The target is an antibiotic biosynthesis monooxygenase from Actinomycetes. Its binding site combines a helical surface carrying charged and aromatic side chains, a short loop, and neighbouring strands. The binder is an antibody Fv. Every effect on binding described here, like every structure, is computed rather than measured.

Target sequence: MADNAEPLVLINLFSMPKEVVDRFIDGWENSTAAAKDAKGFRGTRLHRSLDPDAEFPVVNIARWDSVEEWQEAVGRYFSAPAKGDRGPVSAKPGLYTVVHVTPDPRESAVHG

Starting antibody: VH: QITLKESGPTLVKPTQTLTLTCTFSGFSLSDGYVLLSWIRQPPGKALEWLASIFLSNVKSYNPSLKSRLTVTKDTSKNQVVLTMTNMDPVDTATYYCARIVFGAFFYWGQGTLVTVSS VL: DIQMTQSPSSLSTSVGDRVTITCRASQDIKKFLAWYQQKPGKAPKLLIYDASTLQSGVASRFSGSGSGTDFTFTISSLQPEDVATYFCQQDSVTNMTFGQGTKLEIK

Modelled complex:
Amino acid sequence: MADNAEPLVLINLFSMPKEVVDRFIDGWENSTAAAKDAKGFRGTRLHRSLDPDAEFPVVNIARWDSVEEWQEAVGRYFSAPAKGDRGPVSAKPGLYTVVHVTPDPRESAVHG
Amino acid sequence: QITLKESGPTLVKPTQTLTLTCTFSGFSLSDGYVLLSWIRQPPGKALEWLASIFLSNVKSYNPSLKSRLTVTKDTSKNQVVLTMTNMDPVDTATYYCARIVFGAFFYWGQGTLVTVSS
Amino acid sequence: DIQMTQSPSSLSTSVGDRVTITCRASQDIKKFLAWYQQKPGKAPKLLIYDASTLQSGVASRFSGSGSGTDFTFTISSLQPEDVATYFCQQDSVTNMTFGQGTKLEIK
């Protein structure tokens, strides 16, 4: 591990009915467009489960510069009113730091 | 329909710890992006933000009061709890629970007056 | 902290008059400002967010404008039920601050 703080990672677990998954993914870019303007945002990758019965059929993994900048962005753009404003989708975001990296051995073996 | 209601003691002695509970309905605690706050208002004075909590358990505190404040949630009871230590008569105020949407307080509880005196 | 300075601190005017209240931020807050109405003994009520977006159910005589550091709140034609204190809020959700308020009365 480096002595400096590693990049902050957001892992957001989405639960939703199976019939909503395709519509949620299709609408993702539009529903998150404001994030591109948020201070500290470093990009995101949206993931679909390979298990059709997964508890969390969709998972978003994003990078942020700080907890504060993430809080500002969510409070400003994504803290929506009550039931019905997100439909049947619920989000369980968590903020993490990297505590260990095992490098891709193929990248290490490229010397030569 | 969204409602928020503050509960707790109305009279506290100096140096004691205040514990206030916000009970809410009309939205689920399973939505981790829900953001709830505590705000106070001394009689005849400006509002002062105290603390906020995302239901994902990410928290923020007013920097000038941070050492005295703790905010927690109890998802089984639809409650958020504020604890404020070492109360002083200057802390006499109406305390509000509110929900933040788009950076603003869209929903407010009715407030509860807490008086700090001997 | 971002300081919010309101002007005037109090205002007395007549029914039907145009009312203007200003709010100045100590630093650039873009459009991220809200306006509230508070009547005695009641919780605040949100009127406007994002400087100019009218909250659902709020009368159209209320409006807001501005960006950066200087913001204006307007009542186009004062009604008797508008007697209240009005205040602004900058919406940094990790360190929110409020203006000191403007008490509005009818002559």

Antibody residues are marked HC (heavy chain) or LC (light chain), and unmarked residues belong to the target. Numbering is sequential along each chain. The starting antibody is the first working design, and each new design is made from, and compared with, the working design of the moment.

Changing LC threonine 94 to tyrosine, in CDR-L3, gives a design that comes out behind in the prediction. The threonine lies against Glu68, Gln71 and Glu72 and hydrogen-bonds to both glutamates. The tyrosine cannot be placed reliably, so its contacts are uncertain, but a large ring is plausibly a poor substitute for a hydroxyl held close to the backbone. The threonine stays.

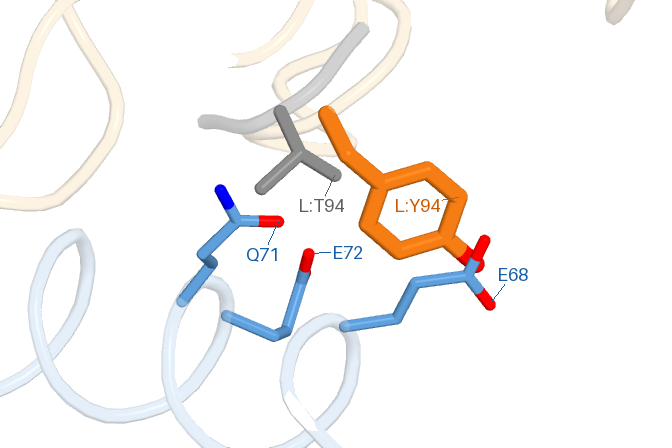
LC threonine 94 to tyrosine, with the old side chain in gray, the new in orange, and the target's Glu68, Gln71 and Glu72 in blue. These views use one predicted model apiece and draw its polar contacts as dashes; the text counts only contacts that most of the models share.

A design pairing HC leucine 35 to isoleucine, in CDR-H1, with HC phenylalanine 102 to lysine, in CDR-H3, comes out ahead in the prediction. Both original residues only graze the target. The isoleucine, branched nearer its backbone, makes a hydrophobic contact with Val74, while the lysine's backbone hydrogen-bonds to Ser79. Either mutation could be responsible, and both enter the working design.

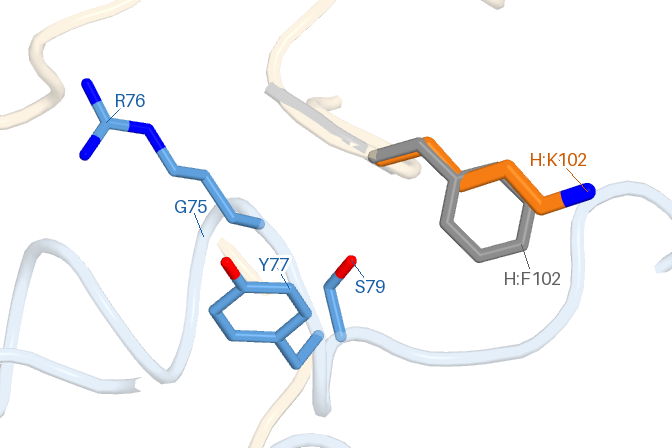
HC phenylalanine 102 to lysine, beside Gly75, Arg76, Tyr77 and Ser79.

In CDR-H2, HC serine 56 to asparagine leaves the prediction about level and is not kept. The serine rests on Pro93, whereas the asparagine merely brushes Gly94 and Leu95. Gains elsewhere, including contacts from HC Leu55 to Trp70 and Pro93, may offset the loss of a backbone hydrogen bond between HC Gly32 and Ala91.

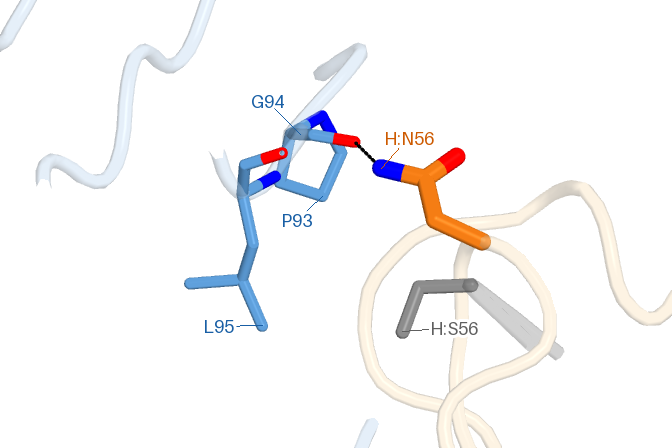
HC serine 56 to asparagine, near Pro93, Gly94 and Leu95, with the old binder overlaid on the new pose.

With HC lysine 102 to asparagine, predicted binding is essentially unchanged. Both residues bond to Ser79 through the backbone, which suggests that the positive charge is dispensable here. Nearby HC Arg99 and HC Val101 add contacts with the target loop, without clear benefit. The lysine remains.

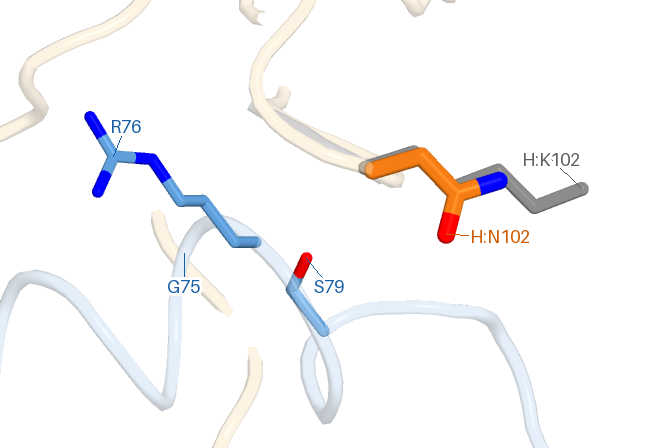
HC lysine 102 to asparagine, with Gly75, Arg76 and Ser79.

Mutating HC glycine 103 to valine, in CDR-H3, puts the design behind in the prediction. The backbone hydrogen bond with Gly75 survives, and the new side chain adds contact with Gly75 and Arg76, so lost contacts do not explain the result. A branched residue may crowd the helix or strain a loop shape that glycine adopts easily. The glycine is retained.

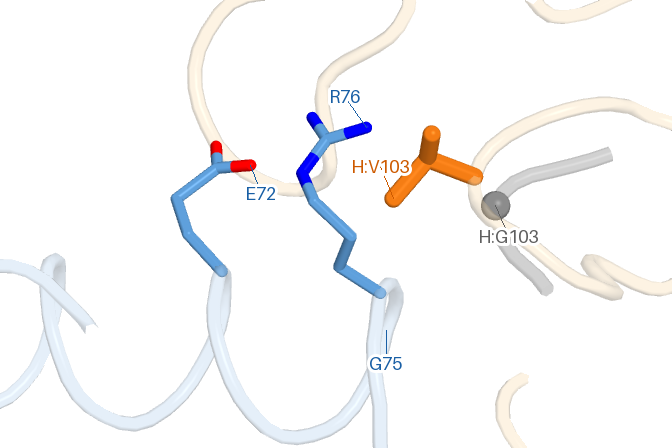
HC glycine 103 to valine, alongside Glu72, Gly75 and Arg76.

The design carrying HC phenylalanine 27 to tyrosine, in CDR-H1, roughly ties with the working design in the prediction. The ring exchanges a contact with Gly84 for one with Arg86, and HC Ile2 meets Ala82. Either aromatic residue appears to serve, and the mutation is set aside.

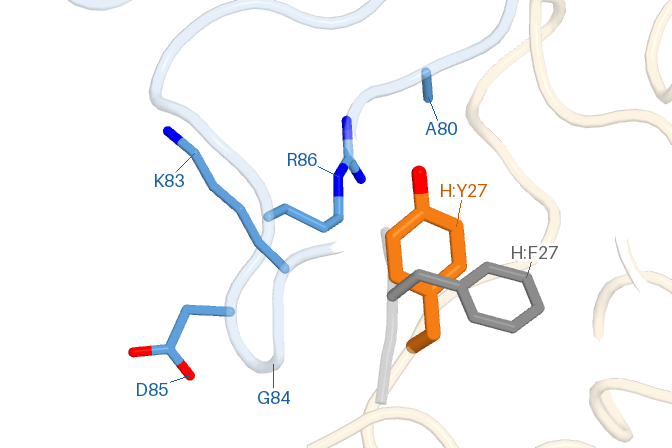
HC phenylalanine 27 to tyrosine, near Lys83, Gly84, Asp85 and Arg86.

In CDR-L1, LC phenylalanine 32 to glutamine makes little predicted difference. Both side chains lie along Arg76, and the glutamine also hydrogen-bonds to it. An aromatic ring is already a good partner for arginine, so the amide may simply replace one favourable interaction with another. The phenylalanine stays.

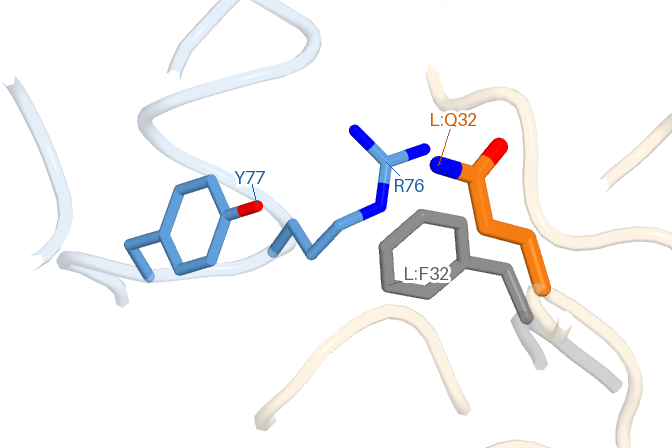
LC phenylalanine 32 to glutamine, beside Arg76 and Tyr77.

Changing LC serine 92 to alanine, in CDR-L3, moves the design ahead in the prediction. The serine's hydrogen bond to Glu72 disappears, and the alanine scarcely reaches Glu72 or Arg76. Across the interface, HC Tyr33 gains contact with Leu10, and HC Leu55 with Trp70 and Pro93, while HC Ser56 leaves Pro93 and HC Lys102 loses its bond to Ser79. The hydroxyl's bond may be worth little in competition with water, and the added hydrophobic contact worth more. The alanine is carried forward.

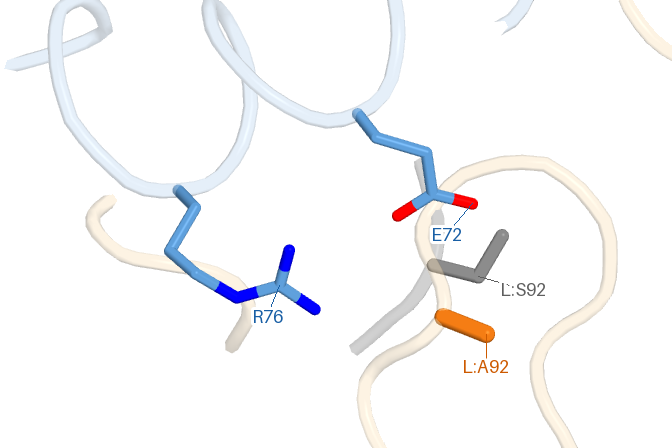
LC serine 92 to alanine, with Glu72 and Arg76.

With HC arginine 99 to tyrosine, in CDR-H3, the design falls behind in the prediction. Both residues hydrogen-bond to the backbone of Ala80, but only the arginine also lies against Pro81. HC Tyr33 loses contact with Leu10, and HC Leu55 with Trp70 and Gly94. The flexible arginine probably follows the target loop better than a rigid ring does, and it is kept.

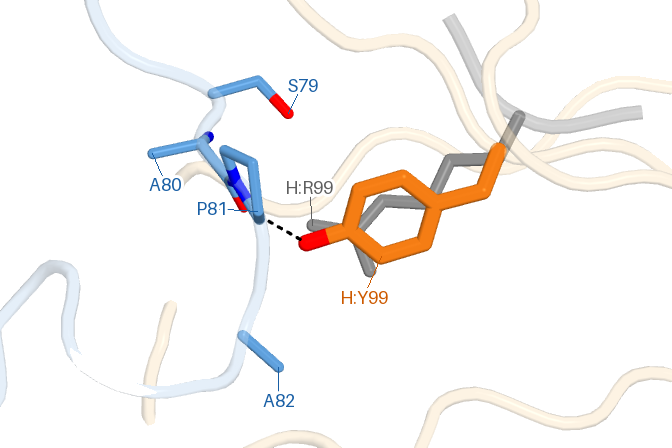
HC arginine 99 to tyrosine, beside Ser79, Ala80, Pro81 and Ala82.

The mutation of HC lysine 102 to glutamate comes out far behind in the prediction and is dropped. Both residues make the same backbone hydrogen bond with Gly75, although HC Tyr33 again parts from Leu10, and HC Leu55 from Trp70 and Gly94. The local contacts do not account for so large an effect. Since neutral asparagine is tolerated, acquiring a negative charge seems a likelier cause than losing a positive one.

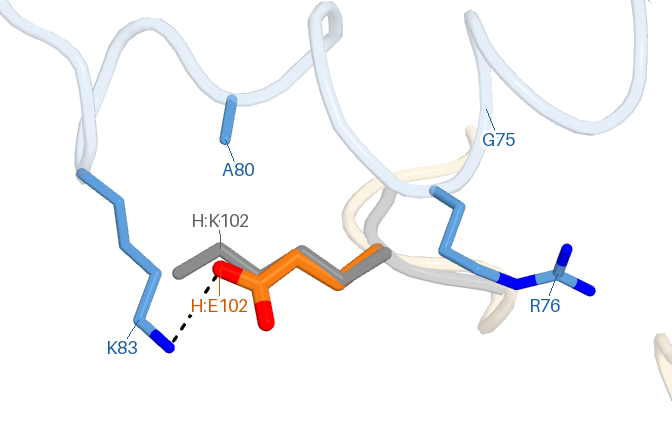
HC lysine 102 to glutamate, with Gly75, Arg76, Ala80 and Lys83.

Combining HC valine 101 to glutamate with HC glycine 103 to asparagine, both in CDR-H3, leaves the design far behind in the prediction. The glutamate touches Ala80 where the valine touched Pro81. The asparagine keeps the backbone bond with Gly75, presses against Gly75 and Arg76, and adds hydrogen bonds to Glu72, while HC Tyr33 and HC Leu55 lose hydrophobic contacts. A charge beside a nonpolar loop, bulk in place of glycine, or both could be the cause. Neither mutation is kept.

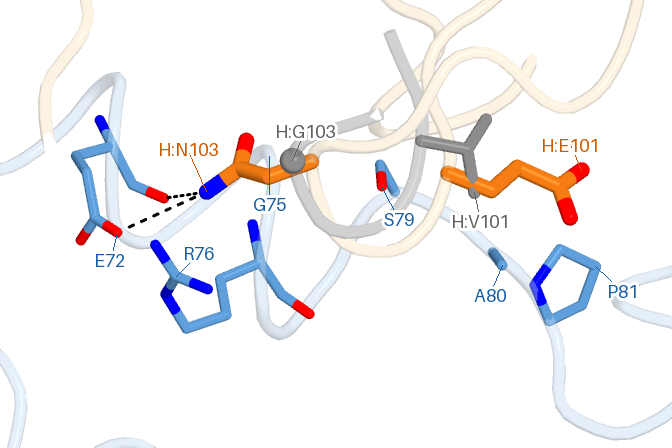
HC valine 101 to glutamate and HC glycine 103 to asparagine, with Glu72, Gly75, Arg76, Ala80 and Pro81.

In CDR-H2, HC leucine 55 to proline comes out ahead in the prediction. The leucine spans Trp70, Pro93, Gly94 and Leu95, whereas the compact proline holds just Trp70 and Pro93. HC Ser56 now meets Gly94, HC Ser60 hydrogen-bonds to Gln71, and HC Lys102 recovers its bond to Ser79, although HC Phe54 and HC Val58 give up contact with Val74 and Val67, respectively. Proline restricts the backbone and may hold this loop in a suitable shape. It joins the working design.

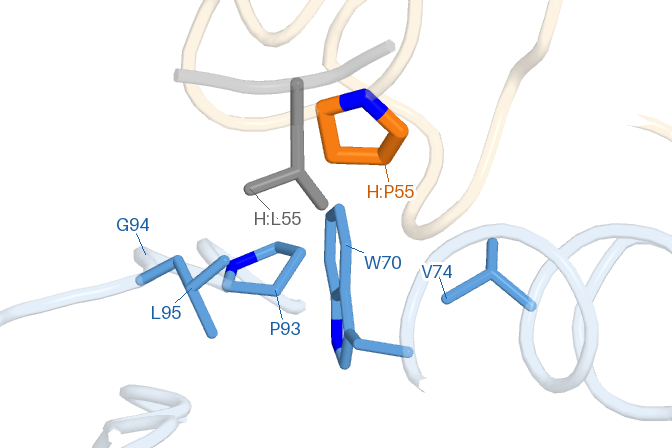
HC leucine 55 to proline, near Trp70, Val74, Pro93, Gly94 and Leu95.

A design with HC arginine 99 to alanine and, in CDR-L3, LC aspartate 91 to isoleucine lands far behind in the prediction. The arginine, here bonded to the backbone of Ser79 and resting on Pro81, gives way to a methyl group that hardly reaches the loop. The isoleucine forfeits the aspartate's salt bridge and backbone hydrogen bond to Arg76. Leaving that target charge without its partner is probably costly, but the two effects cannot be separated. Both mutations are discarded.

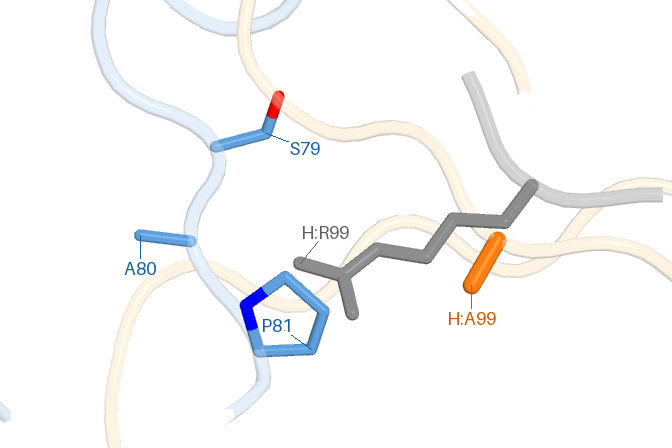
HC arginine 99 to alanine, beside Ser79, Ala80 and Pro81.

Together, HC isoleucine 100 to tryptophan and HC valine 101 to alanine bring the design ahead in the prediction. In CDR-H3, the tryptophan keeps the isoleucine's contact with Gly75 and hydrogen-bonds to that residue's backbone, in place of a backbone bond to Ser79. The alanine fits against Ser79 as well as Ala80 and Pro81. HC Asp31 gains contacts with Ser90 and Ala91, while HC Arg99 and LC Asp91 shed hydrogen bonds to Ser79 and Arg76. A large hydrogen-bond donor next to a small residue may suit this junction of helix and loop, though neither can be credited alone. Both are carried forward.

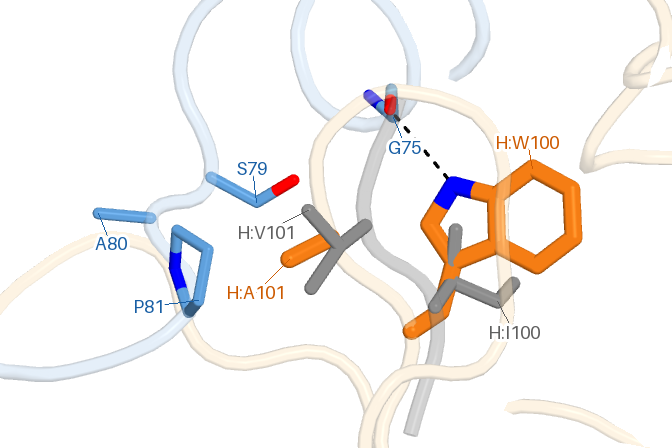
HC isoleucine 100 to tryptophan and HC valine 101 to alanine, with Gly75, Ser79, Ala80 and Pro81.

Pairing HC glycine 32 to tyrosine, in CDR-H1, with HC serine 56 to histidine sets the design far behind in the prediction. The tyrosine reaches Phe14, Arg86 and Ala91 but loses the glycine's backbone hydrogen bond with Ala91, and neighbouring HC Asp31 lets go of Ser90 and Ala91. The histidine still touches Gly94 but lacks the serine's contact and hydrogen bond with Leu95. Either bulky residue may disturb the close approach to the strands, and neither is adopted.

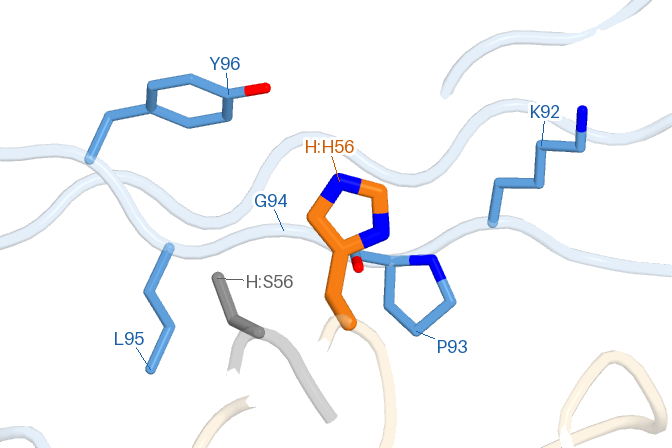
HC serine 56 to histidine, alongside Lys92, Pro93, Gly94, Leu95 and Tyr96.

The best design of the series carries HC Ile35, HC Pro55, HC Trp100, HC Ala101, HC Lys102 and LC Ala92. It comes out far ahead of the starting antibody in the prediction, and its interface is modelled with confidence.

Its sequence: VH: QITLKESGPTLVKPTQTLTLTCTFSGFSLSDGYVILSWIRQPPGKALEWLASIFPSNVKSYNPSLKSRLTVTKDTSKNQVVLTMTNMDPVDTATYYCARWAKGAFFYWGQGTLVTVSS VL: DIQMTQSPSSLSTSVGDRVTITCRASQDIKKFLAWYQQKPGKAPKLLIYDASTLQSGVASRFSGSGSGTDFTFTISSLQPEDVATYFCQQDAVTNMTFGQGTKLEIK

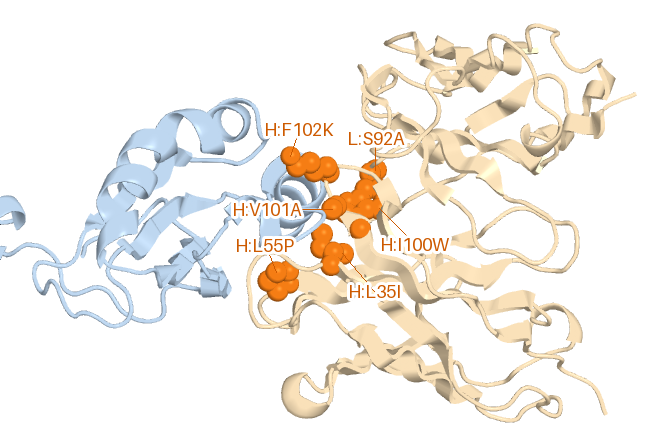
The whole final complex, with the target in pale blue, the binder in pale orange, and side chains that differ from the start as orange spheres.

Against this target, the predictions favour a hydrophobic centre flanked by well-placed polar groups. Aromatic HC Tyr33 and HC Phe54, with compact nonpolar HC Ile35, HC Pro55 and HC Val58, cover the patch around Trp70, Val74 and Pro93. On the charged part of the helix, the favoured design offers a short hydroxyl at LC 94 to Glu68 and Glu72, and a carboxylate at LC 91 to Arg76. LC 32 accepts a ring or an amide, and LC 92 does better with alanine than with serine.

From Gly75 through Pro81, recognition relies heavily on backbone hydrogen bonds. Here the predictions favour arginine at HC 99, the tryptophan and alanine pair at HC 100 and 101, lysine or asparagine at HC 102, and glycine at HC 103. Along the strands, small HC Gly32 and HC Ser56 reach the target's backbone.

The predictions disfavour negative charge at HC 102 and bulk at HC 103 or LC 94. On the weaker evidence of paired mutations, they also argue against an acid at HC 101, large rings at HC 32 and HC 56, and loss of the salt bridge to Arg76. Added contact alone is a poor guide, since several designs gain it where a glycine once stood and still come out behind in the prediction.